Small ribosomal subunit protein bS6, a bacterial protein, poses a mixed chemical problem. Its strands expose leucine, isoleucine and aromatic side chains right beside acidic and basic ones, and a lysine-rich tail lies nearby. A binder has to cover the oily surface without stripping water from charges that it leaves unpaired.

Target sequence: MTNLYEVLFIVPPTLTDDSYKELSDKIKSTIENKHESEIVKFEEWANRKLAYTINNHKNGKYYLLETKCSPTCIKEVELILSFEKTSVLRFLIDKIAEKKVAK

Starting nanobody (VHH) sequence: EVQLVESGGGVVQPGRSLRLSCAASGFTLSSYRMHWVRQAPGKGLEWIGNINADGRTTYNPSLKSLVTISRDDSTNTLYLQMNSLRAEDTAIYYCARLFFLSEDFLFQLYWGKGTLVTVSS

Here is the predicted structure of the unmutated complex.
Amino acid sequence: MTNLYEVLFIVPPTLTDDSYKELSDKIKSTIENKHESEIVKFEEWANRKLAYTINNHKNGKYYLLETKCSPTCIKEVELILSFEKTSVLRFLIDKIAEKKVAK
Amino acid sequence: EVQLVESGGGVVQPGRSLRLSCAASGFTLSSYRMHWVRQAPGKGLEWIGNINADGRTTYNPSLKSLVTISRDDSTNTLYLQMNSLRAEDTAIYYCARLFFLSEDFLFQLYWGKGTLVTVSS
Repeated sequence: MTNLYEVLFIVPPTLTDDSYKELSDKIKSTIENKHESEIVKFEEWANRKLAYTINNHKNGKYYLLETKCSPTCIKEVELILSFEKTSVLRFLIDKIAEKKVAK
Repeated sequence: EVQLVESGGGVVQPGRSLRLSCAASGFTLSSYRMHWVRQAPGKGLEWIGNINADGRTTYNPSLKSLVTISRDDSTNTLYLQMNSLRAEDTAIYYCARLFFLSEDFLFQLYWGKGTLVTVSS
């Protein structure tokens, strides 16, 4: 069974393009290797209007991943983000409820 | 093209009640955890509460007795009911789909322009 998840993560602004590609490729391959899994969206959040100016919050690059995958798959993604302590400053995973209609 | 549009703000007298609306488009509001947040003049963001996809609500303990979050799935609209308004409730009020605030980090990806509430005699 698959669910929809939203994943936000923050990397240092100094993270090299090569290091980011390594991280993002690891996440993508983990999801894409799973049956019935799908990456719906994986993009840098570029809305800069409020990200850096309220309450002196730390700078970083923010990424949004929206994925359809199993609970086991999302736990593997969570594990990747947890172990990347120098590349991932913070992350958040939230489950999106699907609305189903009886067949 | 997720959009959130807050409305219902204005000038109100202390002790009165006010209901704010948040019209959502581009997504099914009931599928996501939704938040209300406010920012008083000269202050940081304050989380008011949320409503989960299953309809359960959680509130900031300091505001719990004064606010109620609800939604209408047929109109894709989120509501904030505020009672016994005080001058300290003067703020810009925002609804948000994706919101996280800590001392170090802020996520504020899907939220609107806000609606101003002024509580004044």

Nothing here is measured in a laboratory: structures and outcomes alike are computed. Residues are numbered sequentially along each chain, not by an antibody scheme. All substitutions are in the binder, and each mutant is built from and compared with the incumbent, the best design so far.

## Mutant 1: three CDR3 positions

If you try L98G, F105E and Q108F together, what do you anticipate for binding?

Prediction: An improvement, and all three carry forward. Phe105 rests against target Ile10, Lys58, Leu89 and Arg90, whereas Glu105 forms a salt bridge with that arginine. Gln108 only grazes the target, but Phe108 lies against target Tyr52 and hydrogen-bonds to it backbone to backbone. Gly98 gives up leucine's contact with target Glu6. The binder also shifts, bringing its Phe99 onto target Glu6, Leu8 and Leu92, so no single substitution earns the credit.

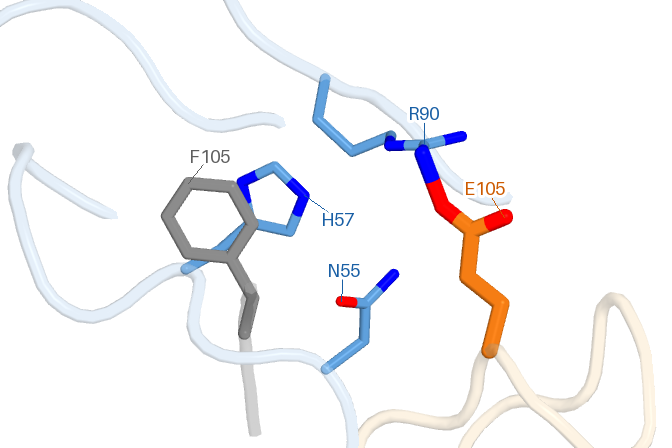
F105E near target Asn55, His57 and Arg90, with the old binder overlaid on the new pose; the old side chain is gray, the new one orange and target residues blue. Here and below, any dashes link polar atoms that lie close in one sampled model; the discussion ignores those that don't recur across predictions.

## Mutant 2: one site in each CDR

Is the S30W, A53D, F99Y mutant expected to keep, gain or lose binding?

Prediction: Likely to lose binding. Trp30 spreads over target Ala97, Glu98 and Lys99, and Asp53 still touches target Ala97, but binder Ser31 loses its backbone-to-backbone bond there. Tyr99 gains a hydrogen bond to target Glu6 while leaving target Leu8. Either loss may outweigh the new contacts.

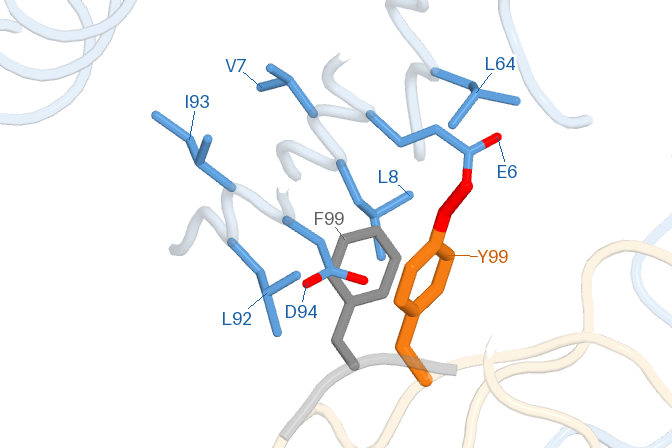
F99Y among target Glu6, Leu8, Leu92 and Asp94.

## Mutant 3: late CDR3

Do E105P, L106I and F108Y improve affinity?

Prediction: No, modelled affinity drops sharply. The mutant cannot be placed reliably, so its contacts are unknown. In the incumbent, these positions engage target Arg90, Ile54 and Tyr52. Proline cannot make the salt bridge and restricts the backbone, a plausible cause, though the other substitutions may contribute.

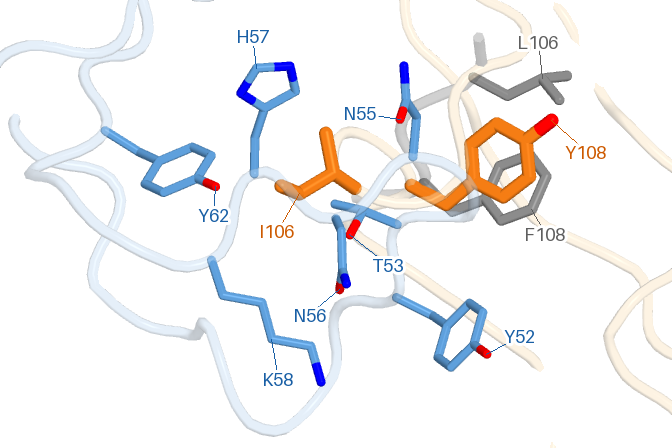
L106I and F108Y overlaid on the incumbent's pose, near target Tyr52, Thr53 and Asn55.

## Mutant 4: CDR1 and CDR2

After S30G and D54E, does the binder attach better?

Prediction: Yes, it is expected to attach better, and both substitutions stay. Asp54 has no steady partner, but Glu54, one methylene longer, forms a salt bridge with target Lys95. Gly30 largely withdraws from target Lys99, while binder Ala53 and Phe99 gain target Ile96 and Val7, respectively. The longer reach is an attractive explanation, but it is not tested alone.

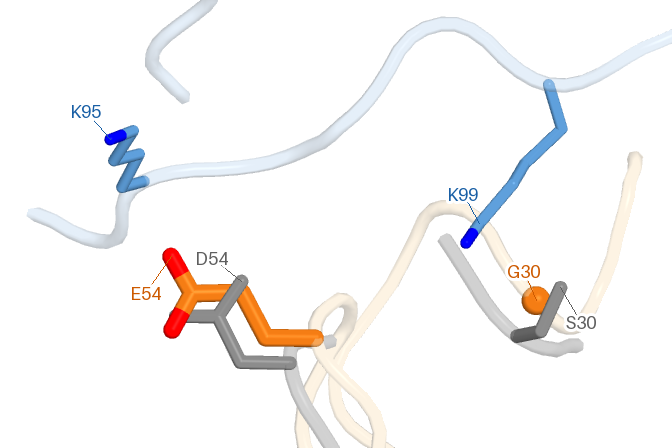
S30G and D54E with target Lys95 and Lys99.

## Mutant 5: CDR2 and CDR3

Is binding diminished by A53D, E54Q and F99H?

Prediction: Yes, computed binding is greatly diminished. Neutral Gln54 loses the salt bridge to target Lys95, and Asp53 touches target Ala97 instead of Ile96. His99 hydrogen-bonds to target Glu6 but gives up target Val7, Leu8, Leu64 and Asp94. Losing a charge pair and nonpolar coverage together probably explains the fall.

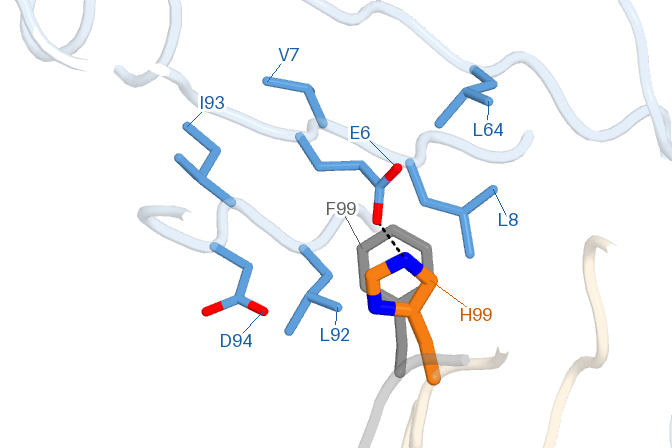
F99H beside target Glu6, Leu8, Leu64 and Leu92.

## Mutant 6: positions 98 and 105

What would you anticipate from G98L and E105F, which restore two starting residues?

Prediction: A decline. Leu98 regains target Glu6, and Phe105 trades the salt bridge for packing against target Ile10, Leu89 and Arg90. The binder moves, and its Glu54 parts from target Lys95. Since Phe108 remains, the Gly98 and Glu105 pair appears to matter in its own right.

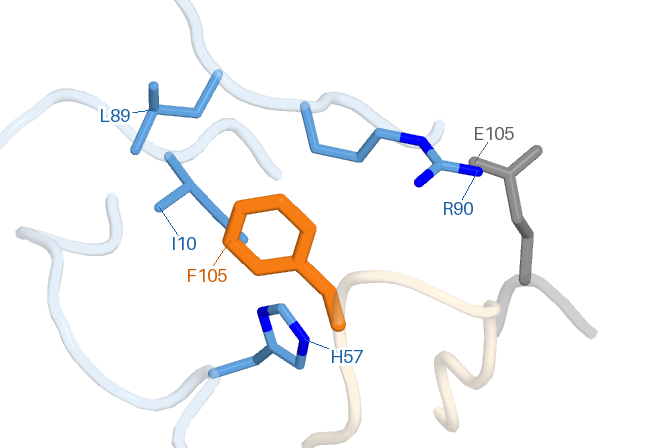
E105F near target Ile10, His57, Leu89 and Arg90, with the old binder overlaid on the new pose.

## Mutant 7: positions 28 and 106

Should T28S with L106M keep, gain or lose binding?

Prediction: Likely to gain binding, making this the incumbent. Ser28 touches target Val101, where threonine touches target Lys99. Leu106 leans on target Ile54, while Met106 makes a backbone-to-backbone hydrogen bond with it, perhaps because an unbranched side chain lets the loop settle differently. Binder Asp73 also pairs with target Lys99, although binder Phe99 leaves target Val7 and Leu64. The two substitutions' shares remain unresolved.

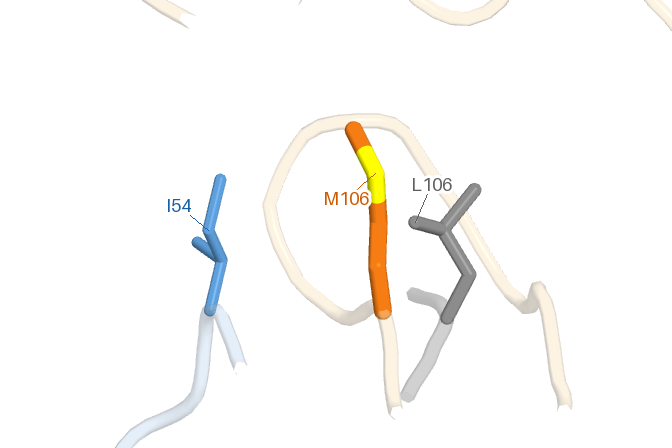
L106M beside target Ile54.

## Mutant 8: a hydroxyl in CDR2

Does A53S improve affinity?

Prediction: No, predicted affinity drops. Ala53 sits against target Ile96, whereas Ser53 hydrogen-bonds to the backbone of target Lys95. Binder Glu54 loses its salt bridge to that lysine, and binder Tyr32 its hydrogen bond to target Glu66. Satisfying one new hydroxyl seems to disturb more useful interactions.

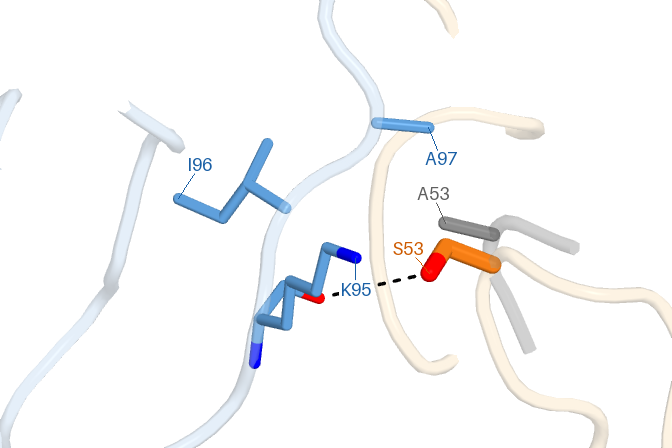
A53S with target Lys95, Ile96 and Ala97.

## Mutant 9: position 105 alone

With only E105F, does the binder attach better than before?

Prediction: No, it is expected to attach less well. The ring touches target Ile10, His57, Arg90 and Leu92, but cannot replace glutamate's salt bridge to the arginine. The bridge from binder Glu54 to target Lys95 also disappears. This single change suggests that charge pairing here is worth more than broader contact.

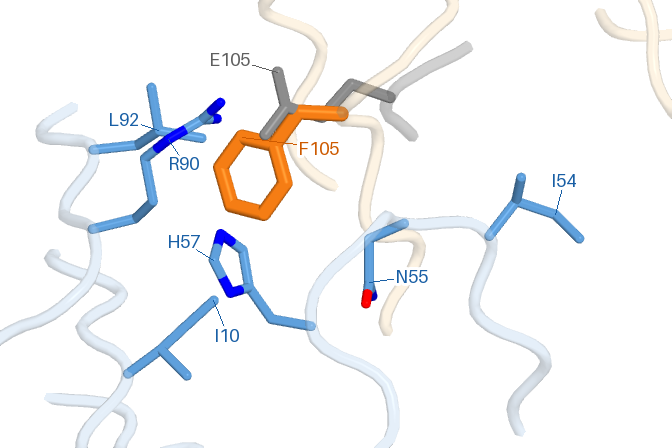
E105F among target Ile10, His57, Arg90 and Leu92.

## Mutant 10: a charge at position 99

Is binding diminished in the F99R mutant?

Prediction: Yes, modelled binding is severely diminished. No reliable pose emerges, so the arginine's contacts cannot be read. Phe99 covers target Leu8 and Leu92 as well as the acidic target residues Glu6 and Asp94. Those acids might seem to invite arginine, but the leucines probably favor a nonpolar ring, consistent with the tyrosine and histidine mutants.

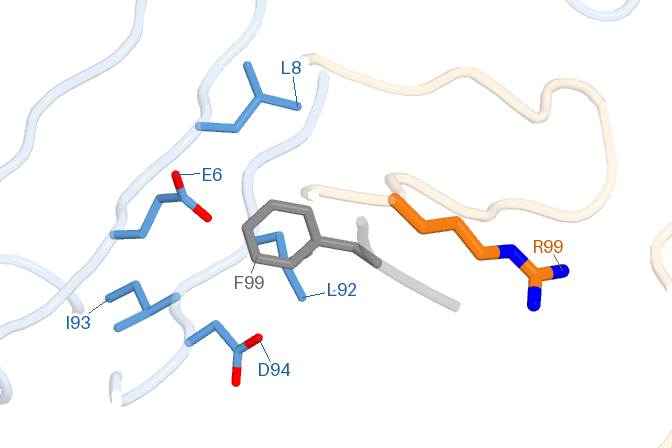
F99R with target Glu6, Leu8, Leu92 and Asp94.

## Mutant 11: two CDR3 leucines

If you try L101F and L109I, what happens to binding?

Prediction: A decline. Phe101 extends from target Leu92 onto target Leu8, Ile10 and Arg90, and Ile109 keeps leucine's partners, target Trp45 and Leu64. However, binder Met106 and Phe108 lose their backbone bonds to target Ile54 and Tyr52. Added bulk or altered branching may pull the loop out of alignment.

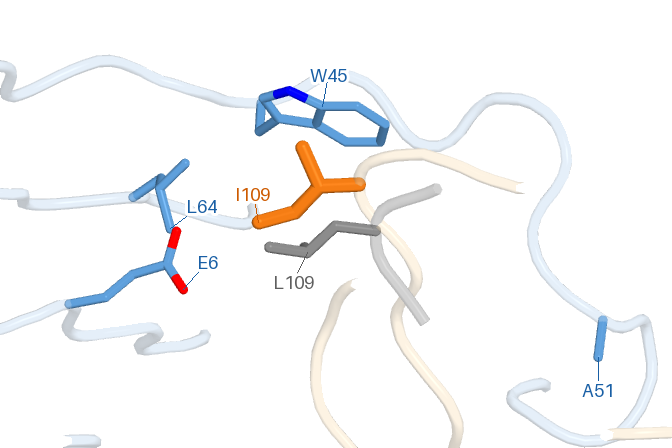
L109I near target Trp45 and Leu64.

## Mutant 12: a ring in CDR1

Is S28W expected to keep, gain or lose binding?

Prediction: Likely to gain binding, and Trp28 joins the incumbent. Serine touches target Val101, while tryptophan lies along target Glu98, Lys99 and Lys100. These charged residues have hydrocarbon stems that can support a broad ring. That packing apparently outweighs the lost salt bridge between binder Asp73 and target Lys99, perhaps helped because binder Arg71 no longer sits near that lysine's like charge.

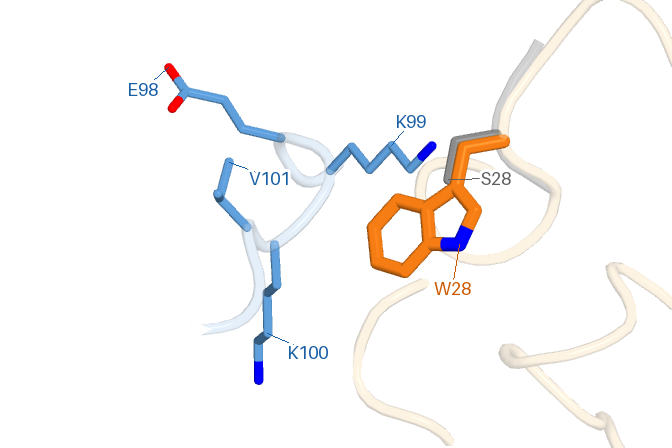
S28W beside target Glu98, Lys99, Lys100 and Val101.

## Mutant 13: positions 103 and 106

Do E103L and M106I improve affinity?

Prediction: No, computed affinity drops. Position 103 hardly reaches the target with either residue. Ile106 keeps the backbone bond to target Ile54 but lacks the packing that Met106 has there in the incumbent. Binder Phe107 loses target Ile10, Asn55 and Leu92. Branching next to the backbone may displace this neighboring ring, though Leu103 could also matter.

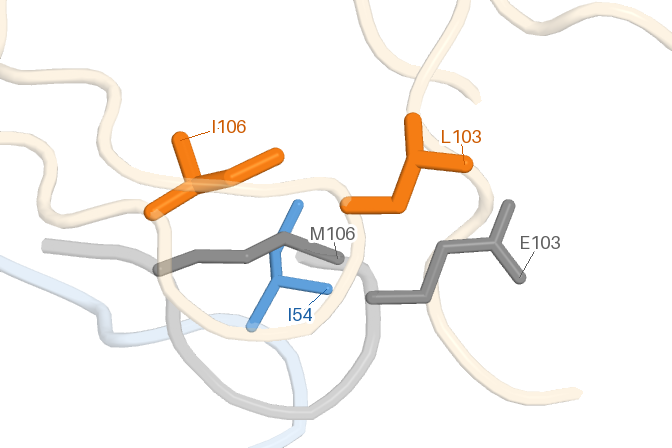
M106I and E103L with target Ile54.

## Mutant 14: position 105 in a new background

With Trp28 now present, does E105F make the binder attach better?

Prediction: No, it is expected to attach far less well. Phe105 again exchanges the salt bridge for packing, here against target Ile10, His57 and Arg90. Binder Phe107 loses target Asn55 and Leu92, and binder Trp28 loses target Glu98. The charge pair may help position the whole interface.

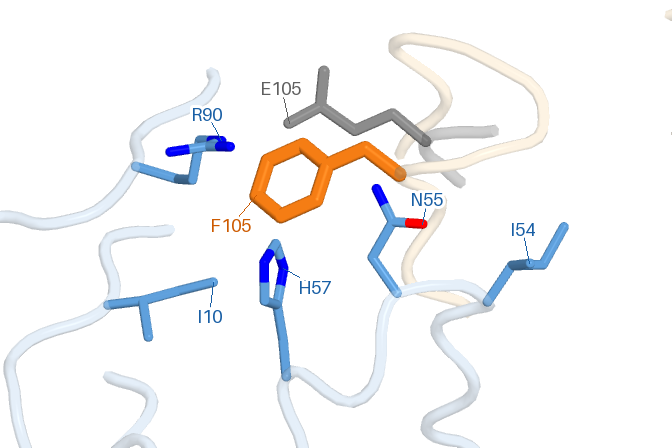
E105F near target Ile10, His57 and Arg90.

## Mutant 15: positions 28 and 54

Is binding diminished by W28S with E54D?

Prediction: Yes, predicted binding is greatly diminished. Ser28 only brushes target Lys99, giving up tryptophan's broad contact, and Asp54 loses the salt bridge to target Lys95. Aspartate keeps the charge but seems to lack the reach, although its share of the loss is not isolated.

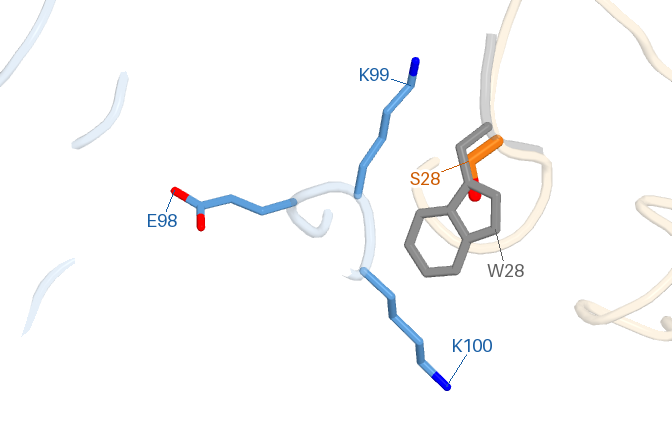
W28S with target Glu98, Lys99 and Lys100.

## Mutant 16: across the three CDRs

What outcome do you anticipate from S31M, A53Q and F107T?

Prediction: A decline. Met31 keeps the backbone bond to target Ala97 and adds packing. Gln53 gains hydrogen bonds, including one to target Asp94, but binder Glu54 loses its salt bridge. Thr107 hydrogen-bonds to target Thr53 and retains target Leu8, yet abandons target Ile10, Asn55, Tyr62 and Leu92. The new contacts apparently cannot repay these losses.

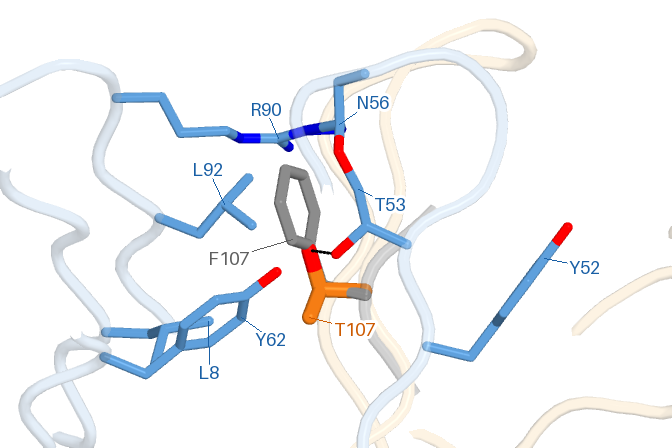
F107T among target Leu8, Thr53, Tyr62 and Leu92.

## Mutant 17: two isoleucines

Should M106I with L109I keep, gain or lose binding?

Prediction: Likely to lose binding. Ile109 preserves contact with target Trp45 and Leu64. Ile106 again keeps the backbone bond to target Ile54 without the packing, and binder Phe107 loses target Asn55. The contacts point toward position 106, but neither substitution is tested alone.

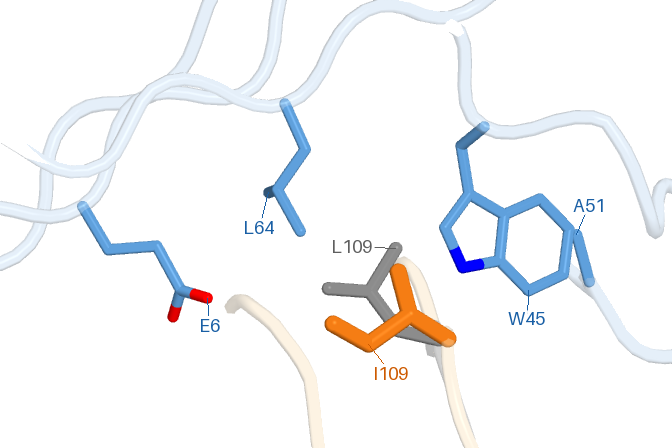
L109I beside target Glu6, Trp45, Ala51 and Leu64.

## What this target wants

Mutant 12 is the best design, with predicted binding far better than the start's. It carries T28W, S30G, D54E, L98G, F105E, L106M and Q108F.

Final sequence: EVQLVESGGGVVQPGRSLRLSCAASGFWLGSYRMHWVRQAPGKGLEWIGNINAEGRTTYNPSLKSLVTISRDDSTNTLYLQMNSLRAEDTAIYYCARGFFLSEDEMFFLYWGKGTLVTVSS

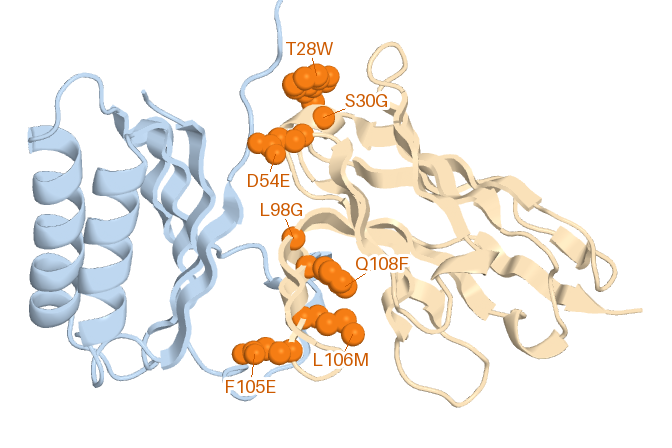
The final complex, with the target pale blue, the binder pale orange and side chains that differ from the start as orange spheres.

The predictions favor a nonpolar CDR3 center. Binder Phe99 and Phe107 cover the patch around target Leu8 and Leu92, while binder Leu109 meets target Trp45 and Leu64. Binder Met106 and Phe108 combine packing with backbone hydrogen bonds to target Ile54 and Tyr52.

Around that center, they favor matched charges with enough reach: binder Glu105 for target Arg90 and binder Glu54 for target Lys95, alongside the original bridges from binder Arg33 and Arg97 to target Asp94 and Glu6. Along the target's tail, they favor a broad ring at binder position 28 and a small alanine at 53.

They disfavor Phe105, Arg99 and Ser53 in the binder, each tested alone. Combined mutants also caution against other polar residues at 53, 99 or 107, proline at 105, and isoleucine at 106 or 109. Above all, the predictions favor preserving the central packing, backbone bonds and the two glutamate bridges over adding contacts at their expense.